The target is an ArsC family transcriptional regulator from Lentilactobacillus.

Target sequence: MINLLVAPSSTSSRKARQWLTEHDLTFRERDIYRRPLRPGEIKQILRLSENGCEDIVATRSNAYKQNKDRLDSLPLSQFIEVLAKHPEMLKRPIIFNDEKLLVGFNDEEIRNFLPRSLRKHNLEILLKKVAN

Starting minibinder sequence: SKKKKDDDEDEDEDEDDEDDEDDEGLSIEERMERVRRLAGRGNAKKYIRHGNGVADDYSDPEITEFILSLAAQLPDVPVRRYNKFVRAVRAR

Folding the sequences together gives this model.
Amino acid sequence: MINLLVAPSSTSSRKARQWLTEHDLTFRERDIYRRPLRPGEIKQILRLSENGCEDIVATRSNAYKQNKDRLDSLPLSQFIEVLAKHPEMLKRPIIFNDEKLLVGFNDEEIRNFLPRSLRKHNLEILLKKVAN
Amino acid sequence: SKKKKDDDEDEDEDEDDEDDEDDEGLSIEERMERVRRLAGRGNAKKYIRHGNGVADDYSDPEITEFILSLAAQLPDVPVRRYNKFVRAVRAR
Repeated sequence: MINLLVAPSSTSSRKARQWLTEHDLTFRERDIYRRPLRPGEIKQILRLSENGCEDIVATRSNAYKQNKDRLDSLPLSQFIEVLAKHPEMLKRPIIFNDEKLLVGFNDEEIRNFLPRSLRKHNLEILLKKVAN
Repeated sequence: SKKKKDDDEDEDEDEDDEDDEDDEGLSIEERMERVRRLAGRGNAKKYIRHGNGVADDYSDPEITEFILSLAAQLPDVPVRRYNKFVRAVRAR
């Protein structure tokens, strides 16, 4: 099951929603301002990350920059609760399933959410184009 | 790391585990940081299967996911250390 975490007025969130819809993928959309993530859900996302919390935190936001030293020194459980209470500190969109995480919209990386059979099919089409 | 630019020789002293957490009372995350140190330089192949090498490649992702799963259940570490740990494990 694909999860799409969005915020209102996010252009990248709209692009991700459109892409998933155009490819007939089943997904659950969640507005993280209306229904903030629970601490357990944030832990689940962090397990998929490449760089830990930095992957999902809007590190260029003023809220983060002004508090960086304090936040980076927090115990992980406390930082997770901060994110649960302050969804504005999260990057958007966040796209994940049980195996993969993509933060932000990326035309190439989002293809990793296609079913395995469909990815193989698209590769075959591409290879035929090159051979012809 | 604001040292008045004396000599950017070494920053590792701040990363020394013995000063902060004591090996005797270590949580699993600090043991994993030792494993990261060994693995982050290709030492994972030496540590797990140096002479054989074959099983190492397919087991690295599984070991990575196992280690990260344990880190999510470990005693509470600072975010900064968690991030370093994840990067080290993911870097292979």

All structures and binding outcomes here are a computer model's predictions, not measurements.

The first mutant carries Asn83Val, which replaces a polar amide in the binder's fourth helix with a branched hydrocarbon. The starting design has no reliable placement on the target, so none of its residues, Asn83 included, can be assigned contacts. Predicted affinity is lower, and the mutation is dropped. The mutant has no reliable placement either, though valine's modest helix propensity and inability to form side-chain hydrogen bonds are possible costs.

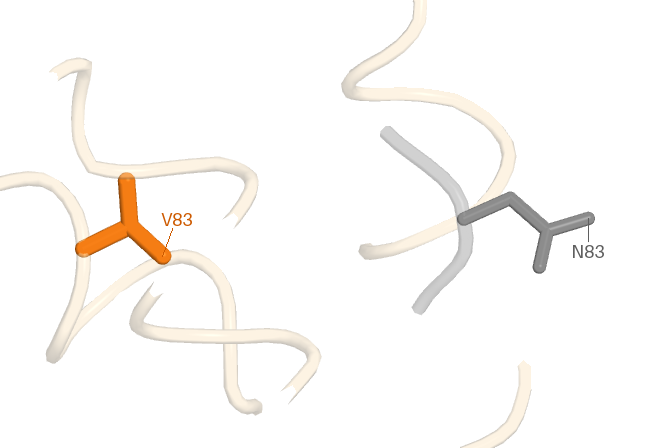
Binder mutation Asn83Val, with the old side chain gray and the new one orange; target residues, blue in these close-ups, are too distant to appear here. These views use one predicted model apiece and draw its polar contacts as dashes; a bond that most other predictions lack is treated as absent in the text.

Tyr82Ile exchanges the neighboring aromatic ring in the same helix for a smaller aliphatic side chain. This is predicted to weaken binding. The binder's position remains uncertain, so it is only an inference that the broad ring or its hydroxyl offers something isoleucine cannot.

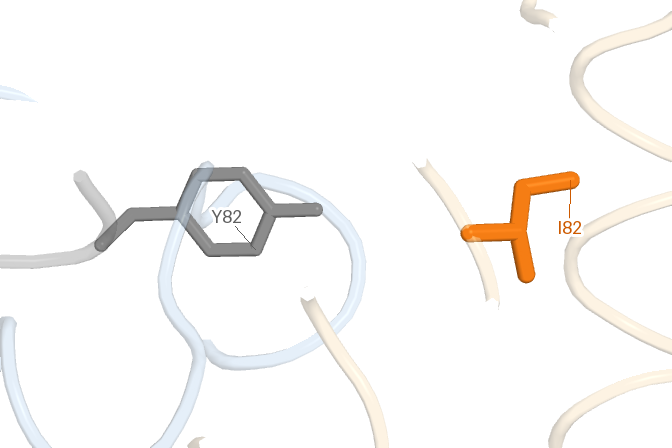
Binder mutation Tyr82Ile, with no target residue near enough to draw.

In the binder's third helix, Ser69Thr adds a methyl group while keeping the hydroxyl. Predicted affinity is about the same, and serine stays. No clear binding arrangement emerges, and the two side chains may simply be too alike for the exchange to matter.

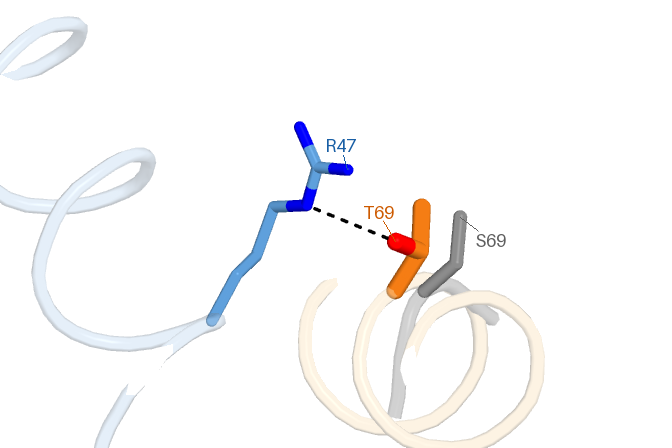
Binder mutation Ser69Thr, shown with target Arg47.

Val77Asn puts a polar amide in place of a hydrophobic side chain in the loop between the binder's third and fourth helices. The mutant has lower predicted affinity than the starting design. Its contacts cannot be trusted, but the result suggests that a nonpolar surface is useful here.

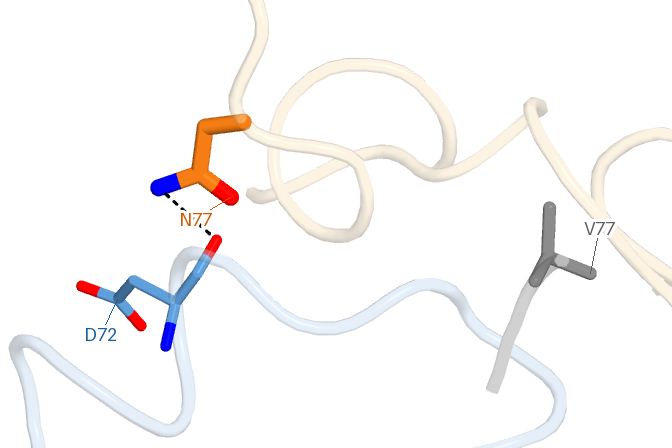
Binder mutation Val77Asn, shown with target Asp72.

In the same loop, Asp76Glu keeps the negative charge and lengthens the side chain by one carbon. Predicted binding hardly changes, so the mutation is not kept. Glu76 only grazes target Pro75, which is probably too little contact to reward the extra reach.

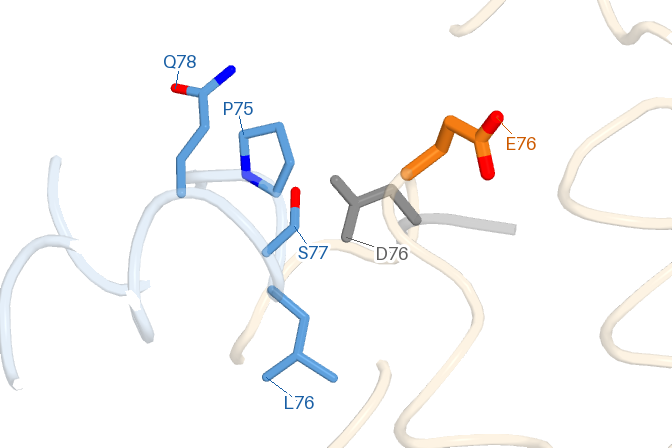
Binder mutation Asp76Glu, with target Pro75, Leu76, Ser77 and Gln78.

Val79Leu enlarges a hydrophobic side chain in the binder's fourth helix and moves its branch point away from the backbone. Binding is predicted to weaken. There is no dependable complex to explain why, but since both residues are nonpolar, size or shape is the likelier cause.

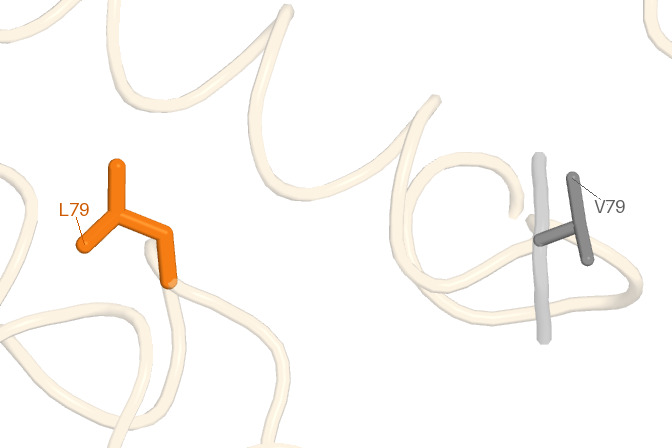
Binder mutation Val79Leu, with no target residue within drawing distance.

Asn83Tyr returns to binder position 83 with a large aromatic side chain that can still form hydrogen bonds. Predicted affinity is lower, and the docking stays unresolved. Valine and tyrosine differ greatly in shape yet both do worse, which points to a preference for asparagine's compact polar group.

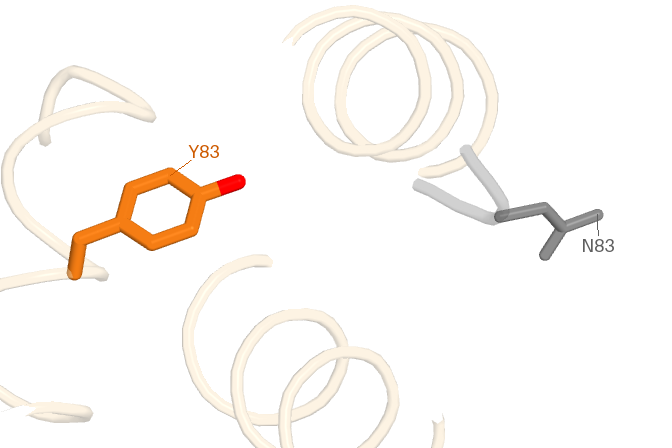
Binder mutation Asn83Tyr, with no target residue close enough to show.

Asp76Ser removes the charge from the binder's loop residue and leaves a small hydroxyl. Predicted affinity is essentially unchanged, and aspartate is retained. The binder still lacks a settled position, and in this setting the charge appears dispensable.

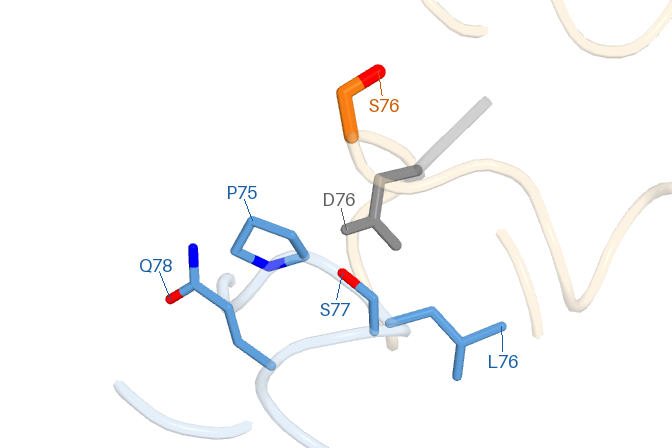
Binder mutation Asp76Ser, with target Pro75, Leu76, Ser77 and Gln78.

Asp76His puts a polar, largely neutral ring at the same site. The mutation makes little difference to predicted binding and is not carried forward. No contacts can be assigned, but the starting design seems to accept polar residues of several sizes here.

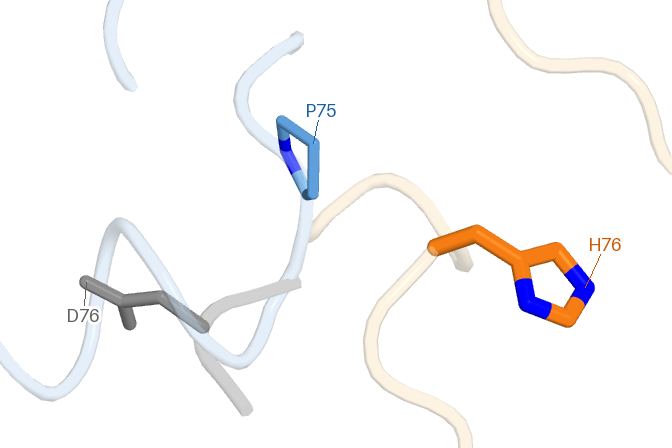
Binder mutation Asp76His, shown with target Pro75.

Arg87Tyr trades a long, positively charged side chain in the binder's fourth helix for a neutral aromatic one. Predicted affinity stays level, so arginine remains. With the complex still ill defined, contacts cannot explain this tolerance.

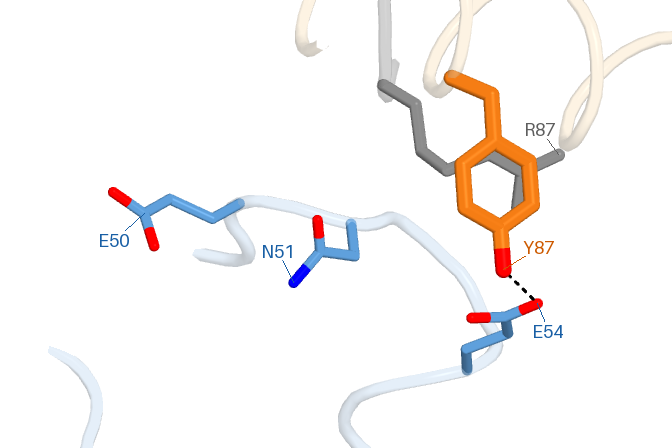
Binder mutation Arg87Tyr, with target Glu50, Asn51 and Glu54.

One turn farther along that helix, Arg90Glu reverses a charge from positive to negative. This is predicted to weaken binding. The placement is again uncertain, though one possibility is that glutamate is less welcome than arginine near acidic target residues.

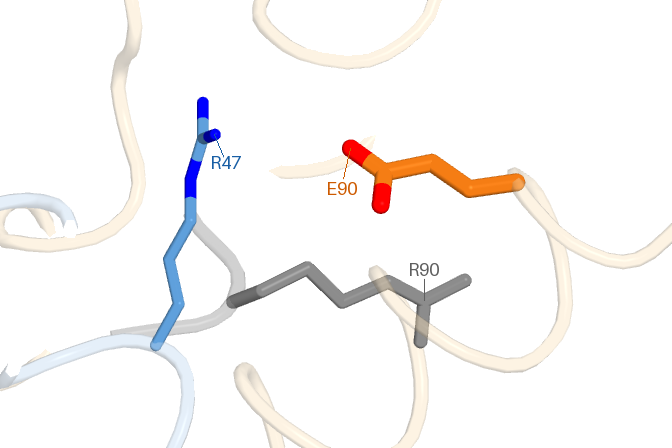
Binder mutation Arg90Glu, shown with target Arg47.

Asp76Ile replaces the binder's loop aspartate with a branched, wholly nonpolar residue. Predicted affinity falls, and the starting design remains the best design so far. No reliable contacts appear. Since glutamate, serine and histidine are tolerated, the cost may lie in lost polarity or in branching close to the loop's backbone.

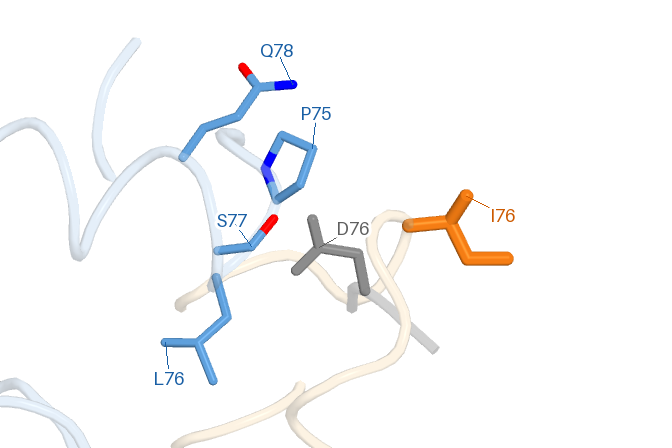
Binder mutation Asp76Ile, with target Pro75, Leu76, Ser77 and Gln78.

Glu33Ala shortens an acidic side chain in the binder's first helix to a methyl group. Predicted affinity is higher, and this mutant becomes the best design so far. The binder now has a placement clear enough for contacts to be read, yet Ala33 makes no consistent contact with the target. The benefit is presumably indirect: alanine favors helices, and removing a charge may change how the binder's own helices sit together.

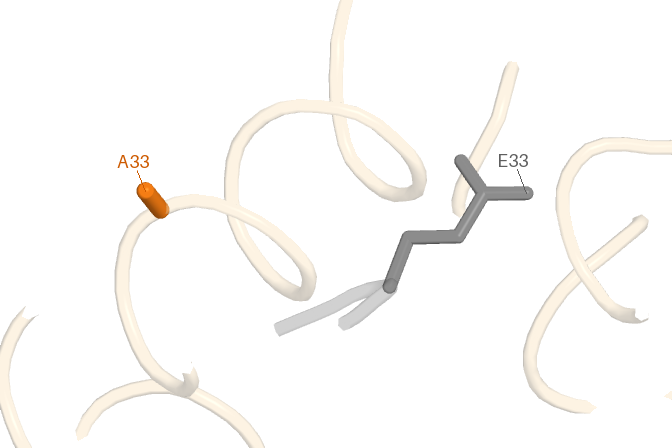
Binder mutation Glu33Ala, with no target residue near enough to draw.

With Ala33 in place, Asp76Tyr introduces a bulky aromatic ring into the binder's loop. In this background, Asp76 hydrogen bonds to the backbone of target Leu76 and Ser77 and to the Ser77 side chain, and also rests against that serine. Predicted affinity is far lower, and the mutation is discarded. The binder loses its defined placement altogether. Tyrosine probably cannot reproduce the close polar fit of aspartate, and like isoleucine it is more hydrophobic than the residues tolerated here, although those were tested in the starting design.

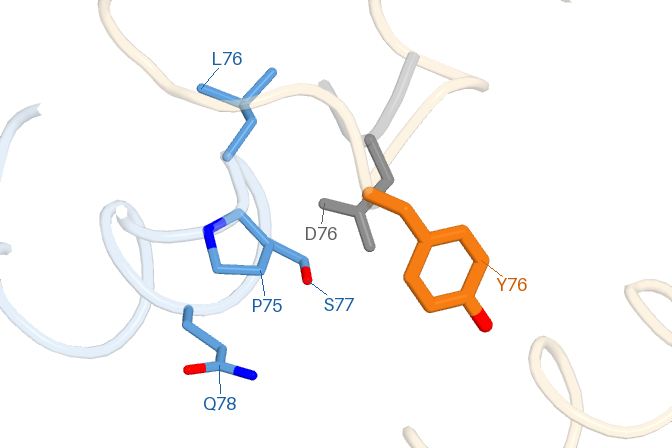
Binder mutation Asp76Tyr, with target Pro75, Leu76, Ser77 and Gln78.

Asp6Ser removes a negative charge from the highly charged loop near the binder's N terminus, where Asp6 has no lasting contact with the target. Predicted binding is much the same, so the Glu33Ala mutant remains the best design so far. Ser6 finds no regular partner either, and one charge probably matters little in such an acidic stretch.

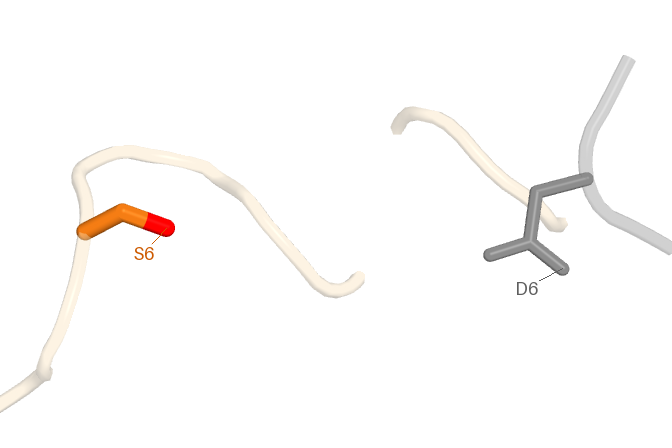
Binder mutation Asp6Ser, with no target residue close enough to show.

Tyr47Phe removes the hydroxyl from a ring in the binder's second helix that does not consistently touch the target. The mutation is predicted to strengthen binding greatly, and it joins Glu33Ala in the best design so far. Phe47 makes no persistent target contact either, but the interface shifts elsewhere. Binder Ser69 now lies against target Arg47, and the backbone of binder Pro75 hydrogen bonds to both the backbone and the side chain of target Ser77. Meanwhile, the backbone of binder Ala72 loses its hydrogen bond to target Arg47, and binder Leu74 no longer leans on target Lys43 and Arg47. A less polar ring may fit better within the binder's fold and so adjust how the third helix and following loop meet the target.

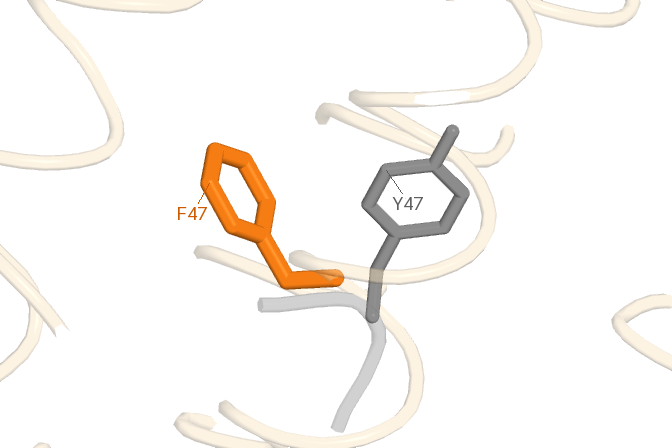
Binder mutation Tyr47Phe, with no target residue within drawing distance.

Arg87Ser shortens a residue in the binder's fourth helix that lies against target Asn51 and forms a salt bridge with target Glu54. Predicted affinity is lower, and arginine is kept. Ser87 hydrogen bonds to target Asn51, and binder Asn83 gains packing against target Cys53 and Glu54, but the salt bridge is gone. Because uncharged tyrosine is tolerated here in the starting design, the loss may reflect reach and packing surface as well as charge.

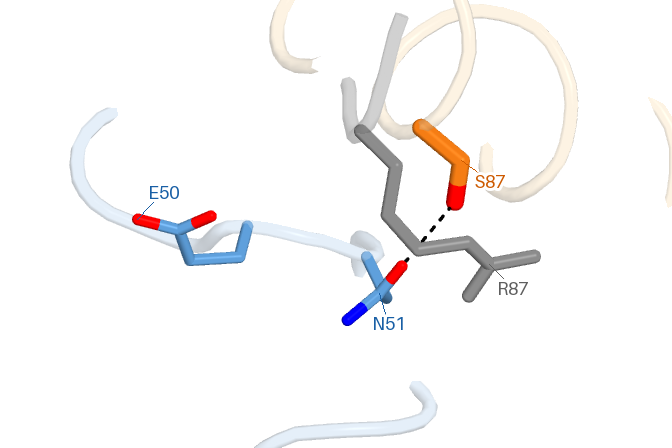
Binder mutation Arg87Ser, with target Glu50 and Asn51.

Gly51Ala adds a methyl group in the binder's second helix, at a position with no regular target contact. Predicted affinity rises, and the mutation is added to the best design so far. Ala51 gains no such contact, so the interface offers no direct explanation. Glycine's flexibility makes helix formation costly, and alanine probably steadies this part of the fold.

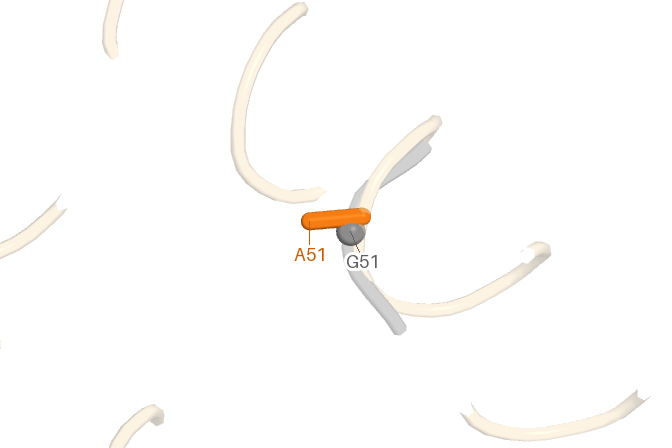
Binder mutation Gly51Ala, with no target residue near enough to draw.

Pro75Phe places a large aromatic side chain in the binder's loop, replacing the proline whose backbone hydrogen bonds to the backbone and side chain of target Ser77. This is predicted to weaken binding, so proline stays. Phe75 loses those bonds and only brushes target Leu76, while binder Val77 stops packing against that leucine. Binder Asp76 regains hydrogen bonds to the backbone of target Leu76 and Ser77 and to the Ser77 side chain, but these apparently do not compensate. Proline's rigid ring likely holds the loop in a shape that supports both backbone pairing and hydrophobic packing.

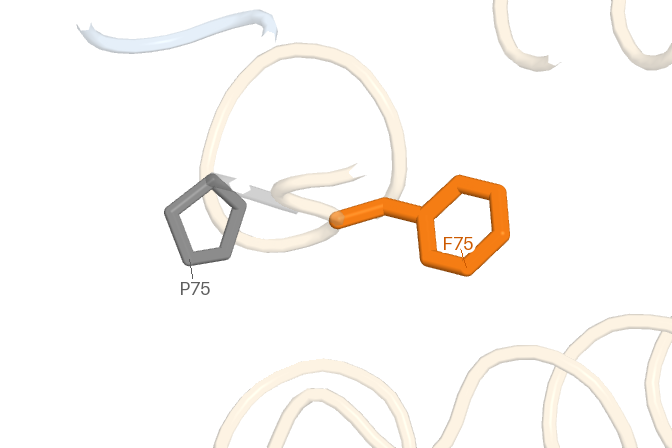
Binder mutation Pro75Phe, with no target residue close enough to show.

The best design overall combines Glu33Ala, Tyr47Phe and Gly51Ala. Its predicted affinity is far higher than that of the starting design, and its interface is modelled with confidence.

Final minibinder sequence: SKKKKDDDEDEDEDEDDEDDEDDEGLSIEERMARVRRLAGRGNAKKFIRHANGVADDYSDPEITEFILSLAAQLPDVPVRRYNKFVRAVRAR

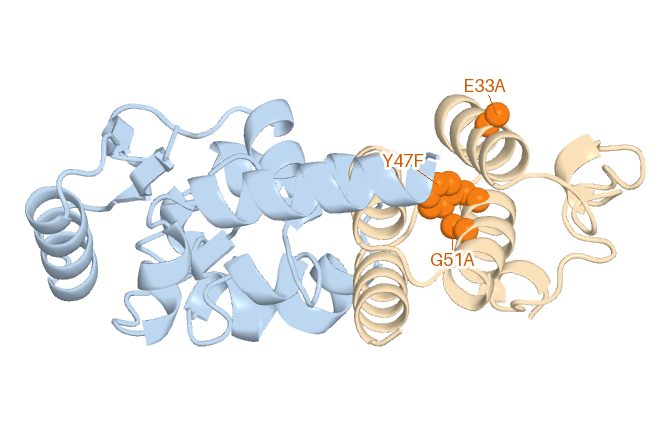
The whole final complex, with the target pale blue, the binder pale orange and the side chains of binder Ala33, Phe47 and Ala51 as orange spheres.

The predictions favor a binder that meets this target with its third helix, its fourth helix and the loop between them. In the third helix, the small side chains of Ser69 and Ala72 rest against target Arg47 and Lys43, respectively. Backbone hydrogen bonds then pair binder Pro75 with target Ser77, binder Val77 with target Leu76, binder Val79 with target Asp72 and Leu74, and binder Arg80 with target Asp72. Arg80 also lies along target Asp72 and Ser73 and hydrogen bonds to the serine. Both valines press against target Leu76, and Val79 also touches target Cys53, Asp72 and Phe79. This stretch appears to want a rigid proline at 75 and compact hydrophobic residues at 77 and 79.

Farther along the fourth helix, the predictions favor an aromatic ring at 82, where tyrosine covers target Leu46, Gly52, Cys53 and Leu76. They favor a small polar group at 83, where asparagine sits against target Gly52 and hydrogen bonds to the backbone of target Cys53. Binder Val86 adds packing against target Glu50, Asn51 and Gly52. Long, positive side chains suit positions 87 and 90: Arg87 pairs with target Glu54, while Arg90 lies against target Glu50 and hydrogen bonds to the backbone of target Arg47, Leu48 and Ser49. These preferences are tentative, since most substitutions at these sites were tested before the binder had a clear placement, and positions 72, 80 and 86 were never varied.

In the binder, the predictions argue against phenylalanine at 75, isoleucine or tyrosine at 76, a polar amide at 77, extra bulk at 79, losing the ring at 82 or the amide at 83, a short side chain at 87 and a negative charge at 90. All the retained mutations lie outside the contact surface. What the predictions favor most is keeping the contacting residues and supporting them from the first and second helices, with helix-friendly alanines at 33 and 51 and a nonpolar ring at 47.